# Minibinder design against a flavodoxin-like domain-containing protein

The target is a flavodoxin-like domain-containing protein from Thermococci.

Target sequence: MKVCIIYDSKHGTTEKVARAIKETIEKYANVDVVRVSEVKSLKACELVIIGTPIYYERPLKSVLEFLEKHSEELEKKKVAIFIVYFAIAFGSLVRWHIQNHYIKPLRERIHGEIVGTLVLRGGIGNIREGEIEKARRWAFRLLDF

Starting binder: QEEEEEGEEEEEEEERRMMLEIMRGSLKRLGREIKRDAKKGKANIKDVAFYILLLIQYLALAAQ

The two are predicted to dock like this:
């Protein structure tokens, strides 16, 4: 199976997560980690993992534009999403806000099968090991049927 | 050792300052969206509640 982890990052946190996911699953799959600006082709990708931080209440514009540009190709593939945002609060209000303001713009641009969504809490340029471990476990589950 | 502690304090203060800048931008964007939705009769109480929560957290962080 070919897995393509496609992301963008401003302060390095999302990149750290993307690389940790690759390290975790590359023993079981052929894994590439590529920034949105450096993607050459999606043809070989069977599972596409999209990663973006949340700044100013939105996914990075570069990631949104990538999804728009490649929407037809992605429609026929399995897609998974992870976001990284710096935590502010917890509870049902925050969960509602994440889904309706952070995840929804990504989901609207992905017209195929979304097989997983992950929300991680990170700082600017840093992320706790517990959150990295959460991403590793999530990535393993994506490889299972 | 004192230089390492000063370096860590400087890094923490810079991170705090960057976080405050991002939170301020988020409040500004969310506030504009809430105002726009209100003019269209589409106000959502959950958006207002989240704005207040973010504002409280911003003020608490700024007060440190």
């Amino acid at each position: 199976m070919k897995v393509c982890i496609i992301y963008d990052s401003k302060h390095g946190t999302t990149e750290k997560v993307a690389r940790a996911i690759k390290e975790t699953i590359e023993k079981y799959a052929n894994v590439d980690v590529v920034r949105v600006s450096e993607v050459k082709s999606l043809k070989a990708c069977e599972l596409v993992i999209i990663g973006t931080p949340i700044y100013y209440e939105r996914p990075l514009k570069s990631v949104l534009e990538f999804l728009e540009k490649h929407s037809e190709e992605l429609e026929k593939k399995k897609v998974a999403i992870f976001i990284v945002y710096f935590a502010i609060a917890f509870g049902s209000l925050v969960r509602w806000h994440i889904q309706n303001h952070y995840i929804k713009p990504l989901r609207e641009r992905i017209h195929g099968e979304i097989v997983g969504t992950l929300v991680l809490r990170g700082g600017i340029g840093n992320i706790r090991e517990g959150e990295i471990e959460k991403a590793r476990r999530w990535a393993f589950r994506l490889l299972d049927f | 050792q004192e230089e390492e502690e000063e370096g860590e304090e400087e890094e923490e203060e810079e991170e705090r300052r960057m976080m405050l800048e991002i939170m301020r931008g988020s409040l500004k964007r969310l506030g504009r969206e809430i105002k726009r939705d209100a003019k269209k009769g589409k106000a959502n109480i959950k958006d207002v509640a989240f704005y207040i929560l973010l504002l409280i957290q911003y003020l608490a962080l700024a007060a440190q």

All structures and outcomes described here are predicted by computation, and none has been checked in an experiment.

## Trial 1: E11R+D47N

Binder E11, in helix 1, has no stable contact with the target. D47, in helix 2, rests against target W96 and hydrogen-bonds to H101.

The pair is expected to help, and the result becomes the working design. R11 has no lasting partner either, while N47 keeps the aspartate's contacts. Binder R29 now reaches target Y56, and binder E33 gains a hydrogen bond to target H101. Both swaps make a very acidic binder less negative, which may matter, but their effects cannot be separated.

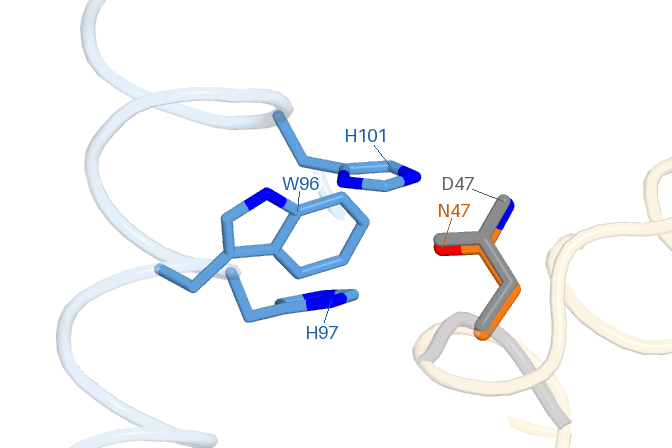
D47N beside target W96, H97 and H101, with the old side chain gray, the new one orange and target residues blue. Only one of the repeated predictions is pictured each time, with dashes for its possible hydrogen bonds; the text follows the consensus of the predictions, so the two can differ.

## Trial 2: A43P

Binder A43 lies in the loop between the helices and makes no lasting target contact.

Proline is expected to help and is carried forward. It too stays off the target, although binder L53 gains contact with target I88 and binder E15 loses its hydrogen bond to target N126. Proline restricts the backbone, so it may steady the loop that positions helix 2.

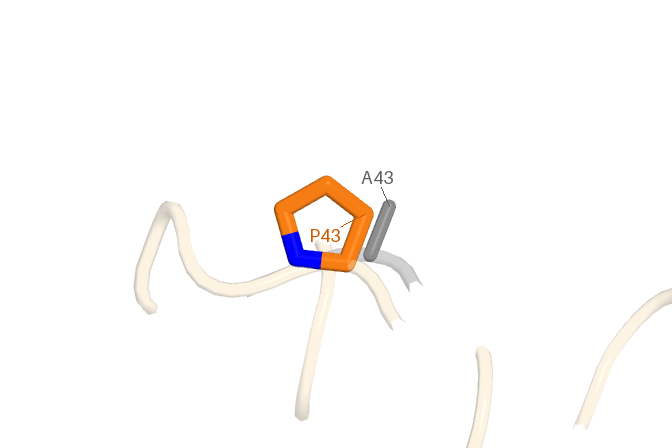
A43P, with no target residue near enough to draw.

## Trial 3: F50I

Binder F50, in helix 2, sits against target I88, V94 and H97.

This swap is expected to hurt, so F50 stays. Isoleucine keeps V94 and H97 but trades I88 for L93. Binder L30, N47 and A49 also lose their respective contacts with target H97, W96 and L93. A smaller, branched side chain probably fills this site less well than a flat ring.

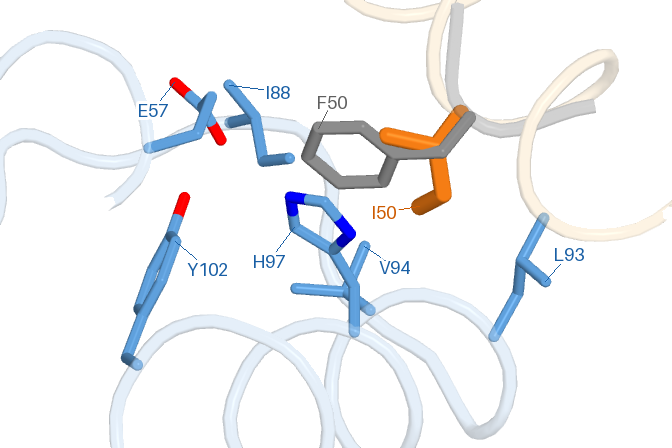
F50I among target E57, I88, L93, V94, H97 and Y102.

## Trial 4: K46N

Near the start of helix 2, binder K46 lies against target L93 and W96.

Asparagine is expected to hurt badly, and the working design is unchanged. N46 touches the same residues, while binder I22 gains target F86 and binder R29 loses target Y56. These modest shifts do not explain so large a setback.

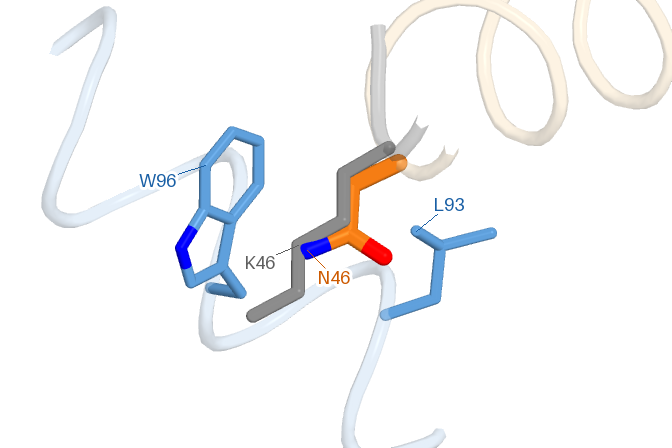
K46N next to target L93 and W96.

## Trial 5: R29Y+K46N

Binder R29, in helix 1, touches target Y56 and R58, close to the latter's like charge. Binder K46 meets target L93 and W96.

Together the swaps are expected to hurt severely, and neither is kept. Y29 contacts target E57 and R58, and N46 retains the lysine's partners. Binder I22 gains target F86, but binder E33 loses its hydrogen bond to target H101. Removing the charge repulsion does not rescue K46N, and the tyrosine's own effect is unclear.

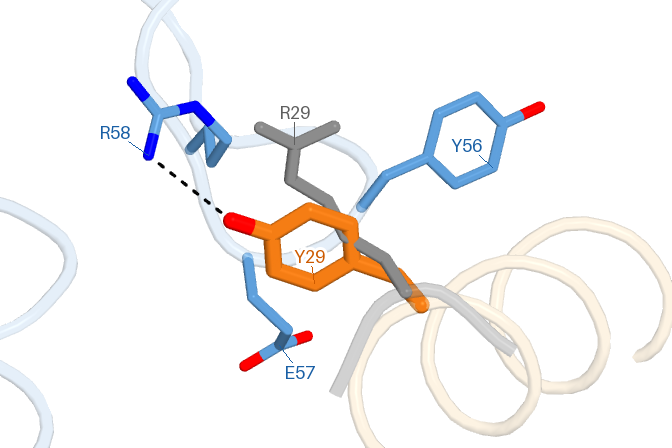
R29Y with target Y56, E57 and R58.

## Trial 6: E12R+K46N

Binder E12, in helix 1, has no regular target partner, while K46 leans on target L93 and W96.

This combination is also expected to hurt greatly and is set aside. R12 stays clear of the target, and N46 keeps L93 and W96. Binder R29 and Q57 gain hydrogen bonds to the target backbone at Y56 and I88, respectively. Extra hydrogen bonds evidently do not guarantee a better design, and the contacts leave this result unexplained.

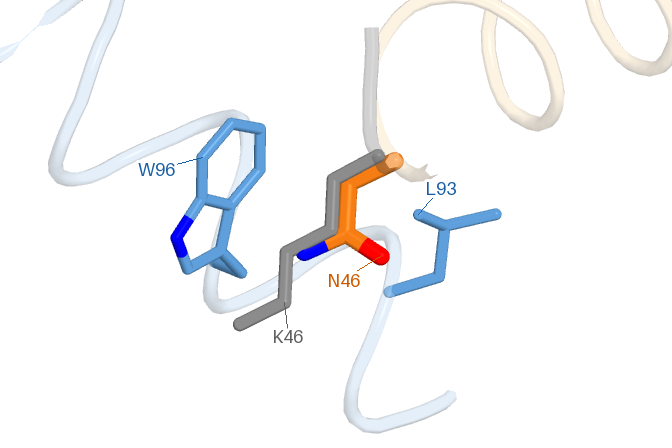
K46N alongside target L93 and W96.

## Trial 7: E9R+K46N+Q57A

Binder E9, in helix 1, makes no stable target contact. In helix 2, K46 touches target L93 and W96, and binder Q57 touches target I88.

The set is expected to help, and all three swaps enter the working design. R9 remains off the interface, while N46 and A57 keep their predecessors' partners. Alanine may suit nonpolar I88 better than glutamine and favors a helix; R9 may ease repulsion within the binder's glutamate-rich stretch. Neither idea is tested alone, but the cost of K46N clearly depends on the surrounding sequence.

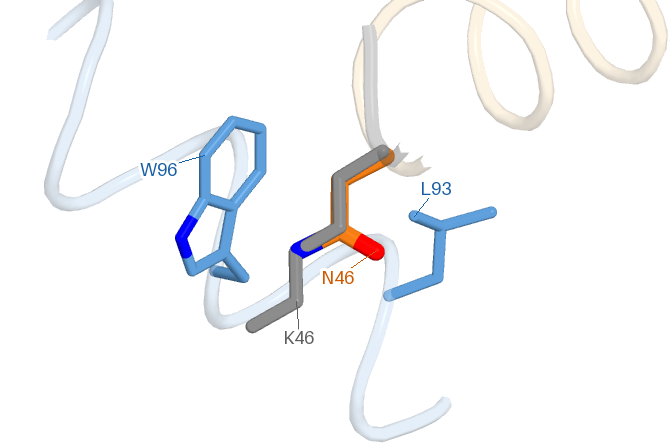
K46N shown with target L93 and W96.

## Trial 8: A57V

Binder A57 presents its methyl group to target I88.

Valine is expected to make little difference, so alanine remains. V57 touches the same residue and adds no partner. The position seems to accept either small nonpolar side chain, with no reward for the extra bulk.

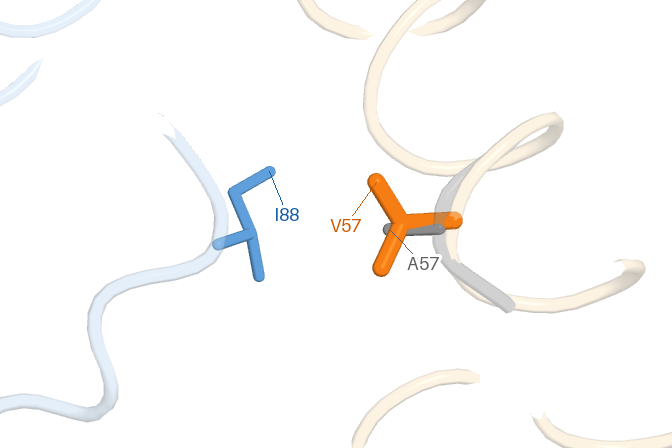
A57V beside target I88.

## Trial 9: R29Q+L30Q+F50Q

In helix 1, binder R29 contacts target Y56 and R58, and binder L30 contacts target H97. Binder F50 covers target I88, V94 and H97.

The glutamines are expected to hurt heavily and are dropped. No reliable bound arrangement emerges, so new contacts cannot be described. Replacing F50 with a polar amide on a largely nonpolar patch is a plausible cause, though the other swaps may contribute.

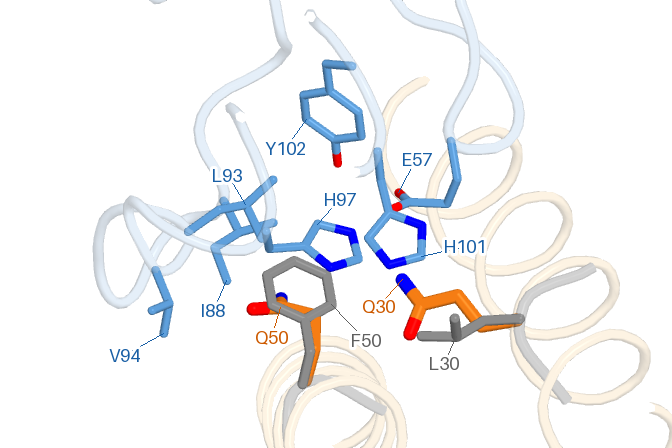
F50Q and L30Q with target E57, I88, L93, V94, H97, H101 and Y102.

## Trial 10: K40A

Binder K40 sits at the end of helix 1 without a persistent target contact.

Alanine is expected neither to help nor to hurt, and K40 is retained. A40 does not engage the target either, which suggests that the lysine's length and charge matter little here.

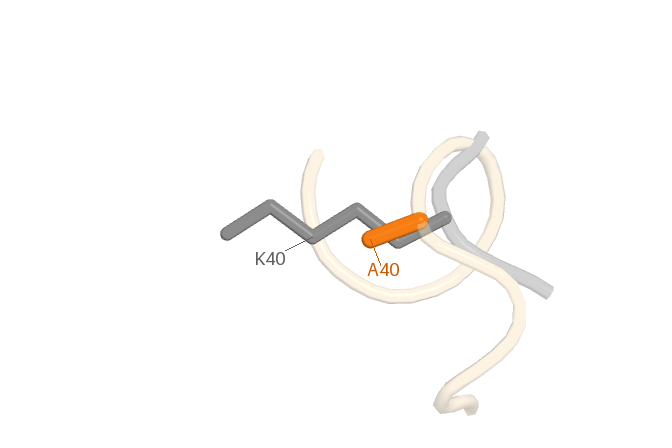
K40A, with no target residue within drawing range.

## Trial 11: M19I+R29W+N46I

Binder M19, in helix 1, lies against target F86 and I124. Binder R29 meets target Y56 and R58, and binder N46 meets target L93 and W96.

These swaps are expected to hurt badly, leaving the working design as it is. The binder can no longer be placed on the target with confidence. Isoleucine branches near the backbone and tryptophan is bulky, so poor fit is possible at any of the sites, and no single swap can be blamed.

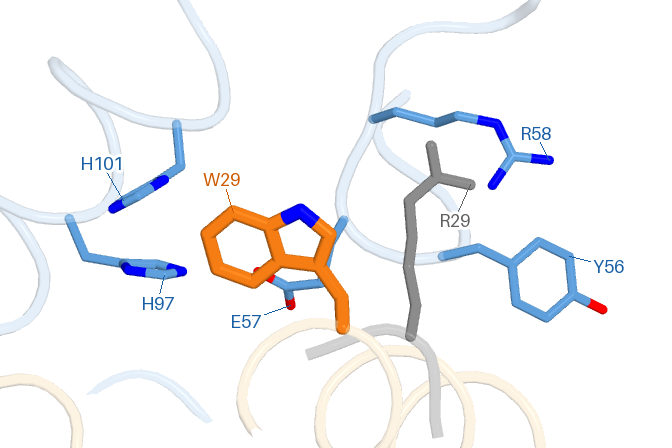
R29W near target Y56, E57, R58, H97 and H101.

## Trial 12: I22M+R29Y+E33W

Along binder helix 1, I22 touches target Y55 and I124, R29 touches target Y56 and R58, and E33 hydrogen-bonds to target H101.

The trio is expected to hurt by a wide margin and is not adopted. M22 adds target F86, Y29 shifts to target E57, and W33 finds no stable partner. Binder L30 also gains target E57, while binder N44, in the loop, loses target W96. Lost support at H101 and W96 may outweigh the added contacts.

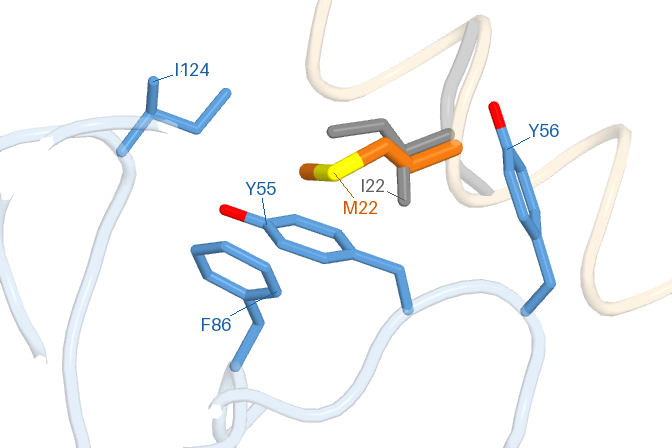
I22M among target Y55, Y56, F86 and I124.

## Trial 13: N47L+F50W

Binder N47 rests on target W96 and hydrogen-bonds to H101. One helical turn away, binder F50 meets target I88, V94 and H97.

Changing both is expected to hurt sharply, so both originals stay. L47 touches H101, but its side chain cannot hydrogen-bond. W50 keeps the phenylalanine's partners and adds hydrogen bonds to target E57 and H97. Binder I22 gains target Y56 and binder L30 gains target E57, but binder S26 loses its hydrogen bond to E57 and binder N44 leaves W96. The larger ring may displace its neighbors, or the missing amide may be the greater cost.

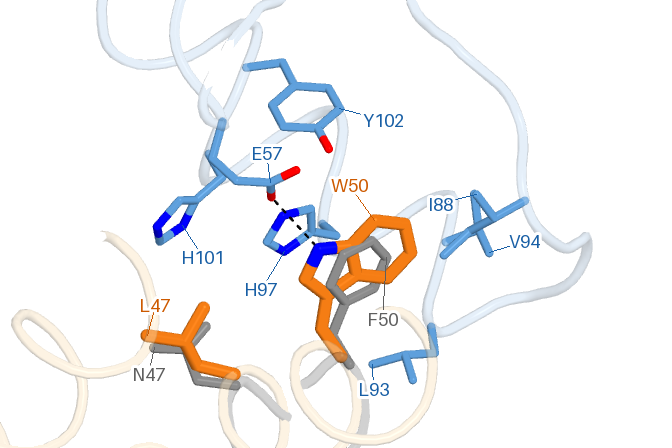
F50W and N47L with target E57, I88, L93, V94, H97, H101 and Y102.

## Trial 14: R29I+N44V+A49W

Binder R29 contacts target Y56 and R58, the binder's loop residue N44 contacts target W96, and A49 in helix 2 contacts target L93.

This set is expected to hurt greatly and is discarded. I29 keeps only Y56, V44 loses touch with the target, and W49 merely grazes L93. Binder M19 and F50 lose target I124 and I88, respectively. Tryptophan may be too large for the alanine's space, although that swap is not isolated.

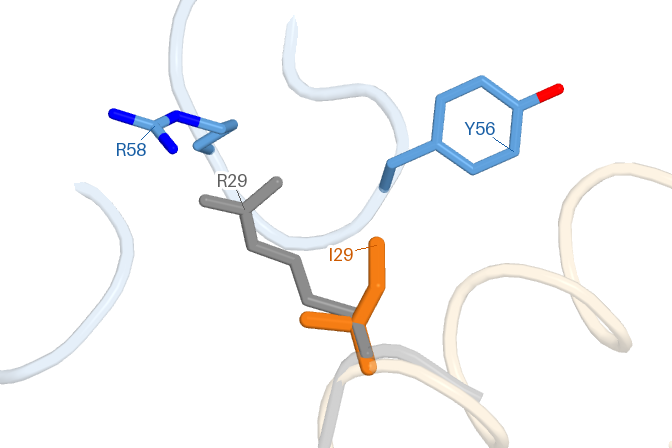
R29I beside target Y56 and R58.

## Trial 15: L30Q

Binder L30 leans against target H97.

No appreciable change is expected, and the working design keeps leucine. Q30 only brushes target E57 and H97. Binder E33 loses its hydrogen bond to target H101, and binder N47 loses target W96. The tolerance suggests that L30 is a secondary contact and that L30Q alone does not account for trial 9.

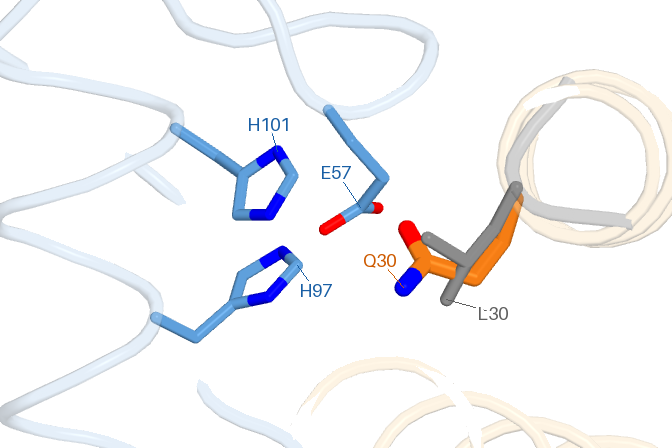
L30Q near target E57, H97 and H101.

## Trial 16: E33R

Binder E33 forms a hydrogen bond with target H101.

Reversing its charge is expected to hurt, so glutamate stays. R33 scarcely reaches H101; binder S26 loses its hydrogen bond to target E57, while binder I22 gains target Y56. Trial 15 loses the E33 bond without penalty, so arginine's charge or size, or the disturbance at S26, is a likelier cause than that loss alone.

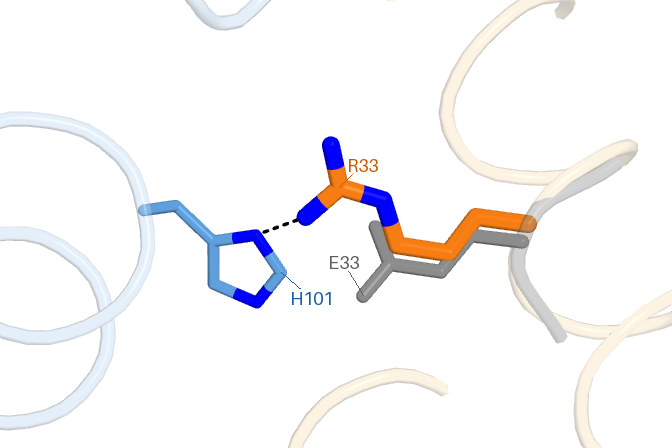
E33R next to target H101.

## Trial 17: N46L

Binder N46 sits against target L93 and W96.

The expected effect is about neutral, and asparagine is retained. L46 keeps both partners, and binder F50 gains target L93. Although leucine matches these nonpolar neighbors chemically, greater hydrophobicity here seems to offer no clear advantage.

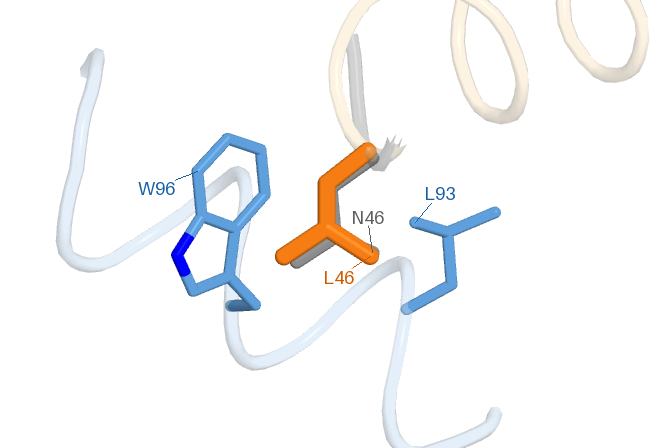
N46L with target L93 and W96.

## Trial 18: M19Q+A49V

Binder M19 spans target F86 and I124, and binder A49 touches target L93.

The pair is expected to hurt severely and is not carried forward. Q19 keeps only I124, while V49 still meets L93. Binder F50 trades target I88 for L93, and binder L53 loses target I88 and A89. Glutamine may be too polar for F86, valine may push helix 2 out of place, or both may apply.

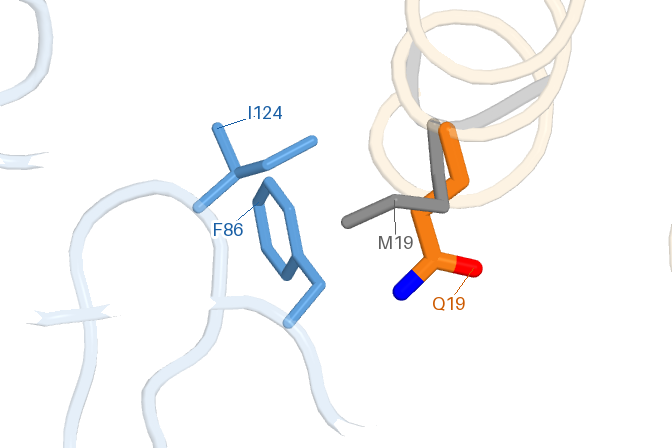
M19Q beside target F86 and I124.

## Trial 19: L30K+F50L

Binder L30 and F50 both touch target H97, and F50 also reaches target I88 and V94.

These swaps are expected to hurt badly, and the working design stands. The prediction gives no trustworthy placement from which to read contacts. Loss of the ring would be consistent with trial 3, but the new charge at position 30 may also contribute.

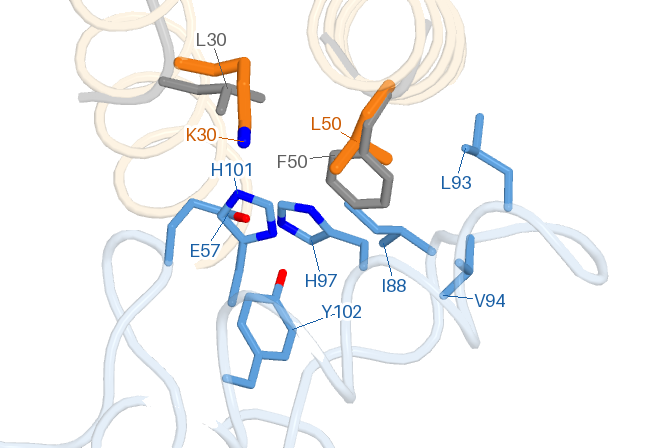
F50L and L30K with target E57, I88, L93, V94, H97, H101 and Y102.

## Final design: E9R+E11R+A43P+K46N+D47N+Q57A

The best design is the one from trial 7, which also carries the swaps of trials 1 and 2. Together they are expected to help greatly relative to the start, and the interface is predicted with confidence.

Final binder: QEEEEEGEREREEEERRMMLEIMRGSLKRLGREIKRDAKKGKPNINNVAFYILLLIAYLALAAQ

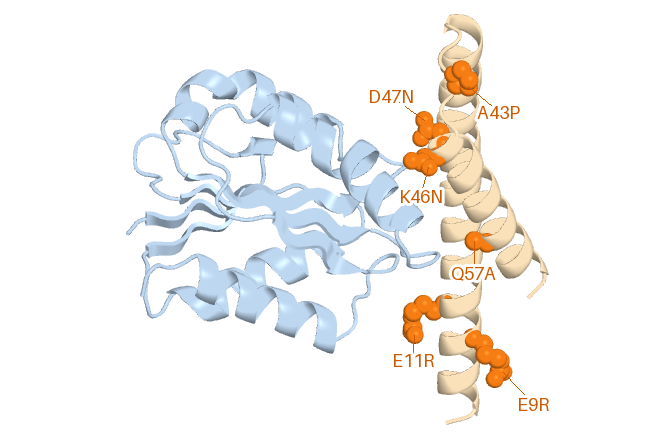
The whole final complex, with the target pale blue, the binder pale orange and side chains that differ from the start as orange spheres.

## What this target wants from a binder

The predictions favor two helices presenting a closely fitted, mostly nonpolar face. Phenylalanine at binder position 50, against target I88, V94 and H97, is the best-supported choice: every design replacing it fares worse, though only isoleucine is tested alone. Around it, binder A49 meets target L93, and binder L53, L54 and A57 cover target I88, with valine also acceptable at 57. On helix 1, M18, M19 and I22 cover the patch formed by target Y55, F86 and I124. Binder M18, L53 and L54 are never varied, so their roles rest on the modelled structure.

At the polar contacts, the favored design has binder S26 hydrogen-bonding to target E57, binder E33 and N47 hydrogen-bonding to target H101, and binder N44 against target W96. Binder R29 remains despite nearby target R58, since every design replacing it fares far worse, always with other swaps present. Proline is favored at binder position 43, and a less acidic start to helix 1 may help. In the final sequence, position 30 tolerates glutamine, 40 alanine and 46 leucine.

The predictions argue against arginine at binder position 33 and against K46N without its companions from trial 7. More tentatively, they discourage enlarging A49, replacing M19, or exchanging the polar side chains at 33, 44 and 47 for hydrophobic ones.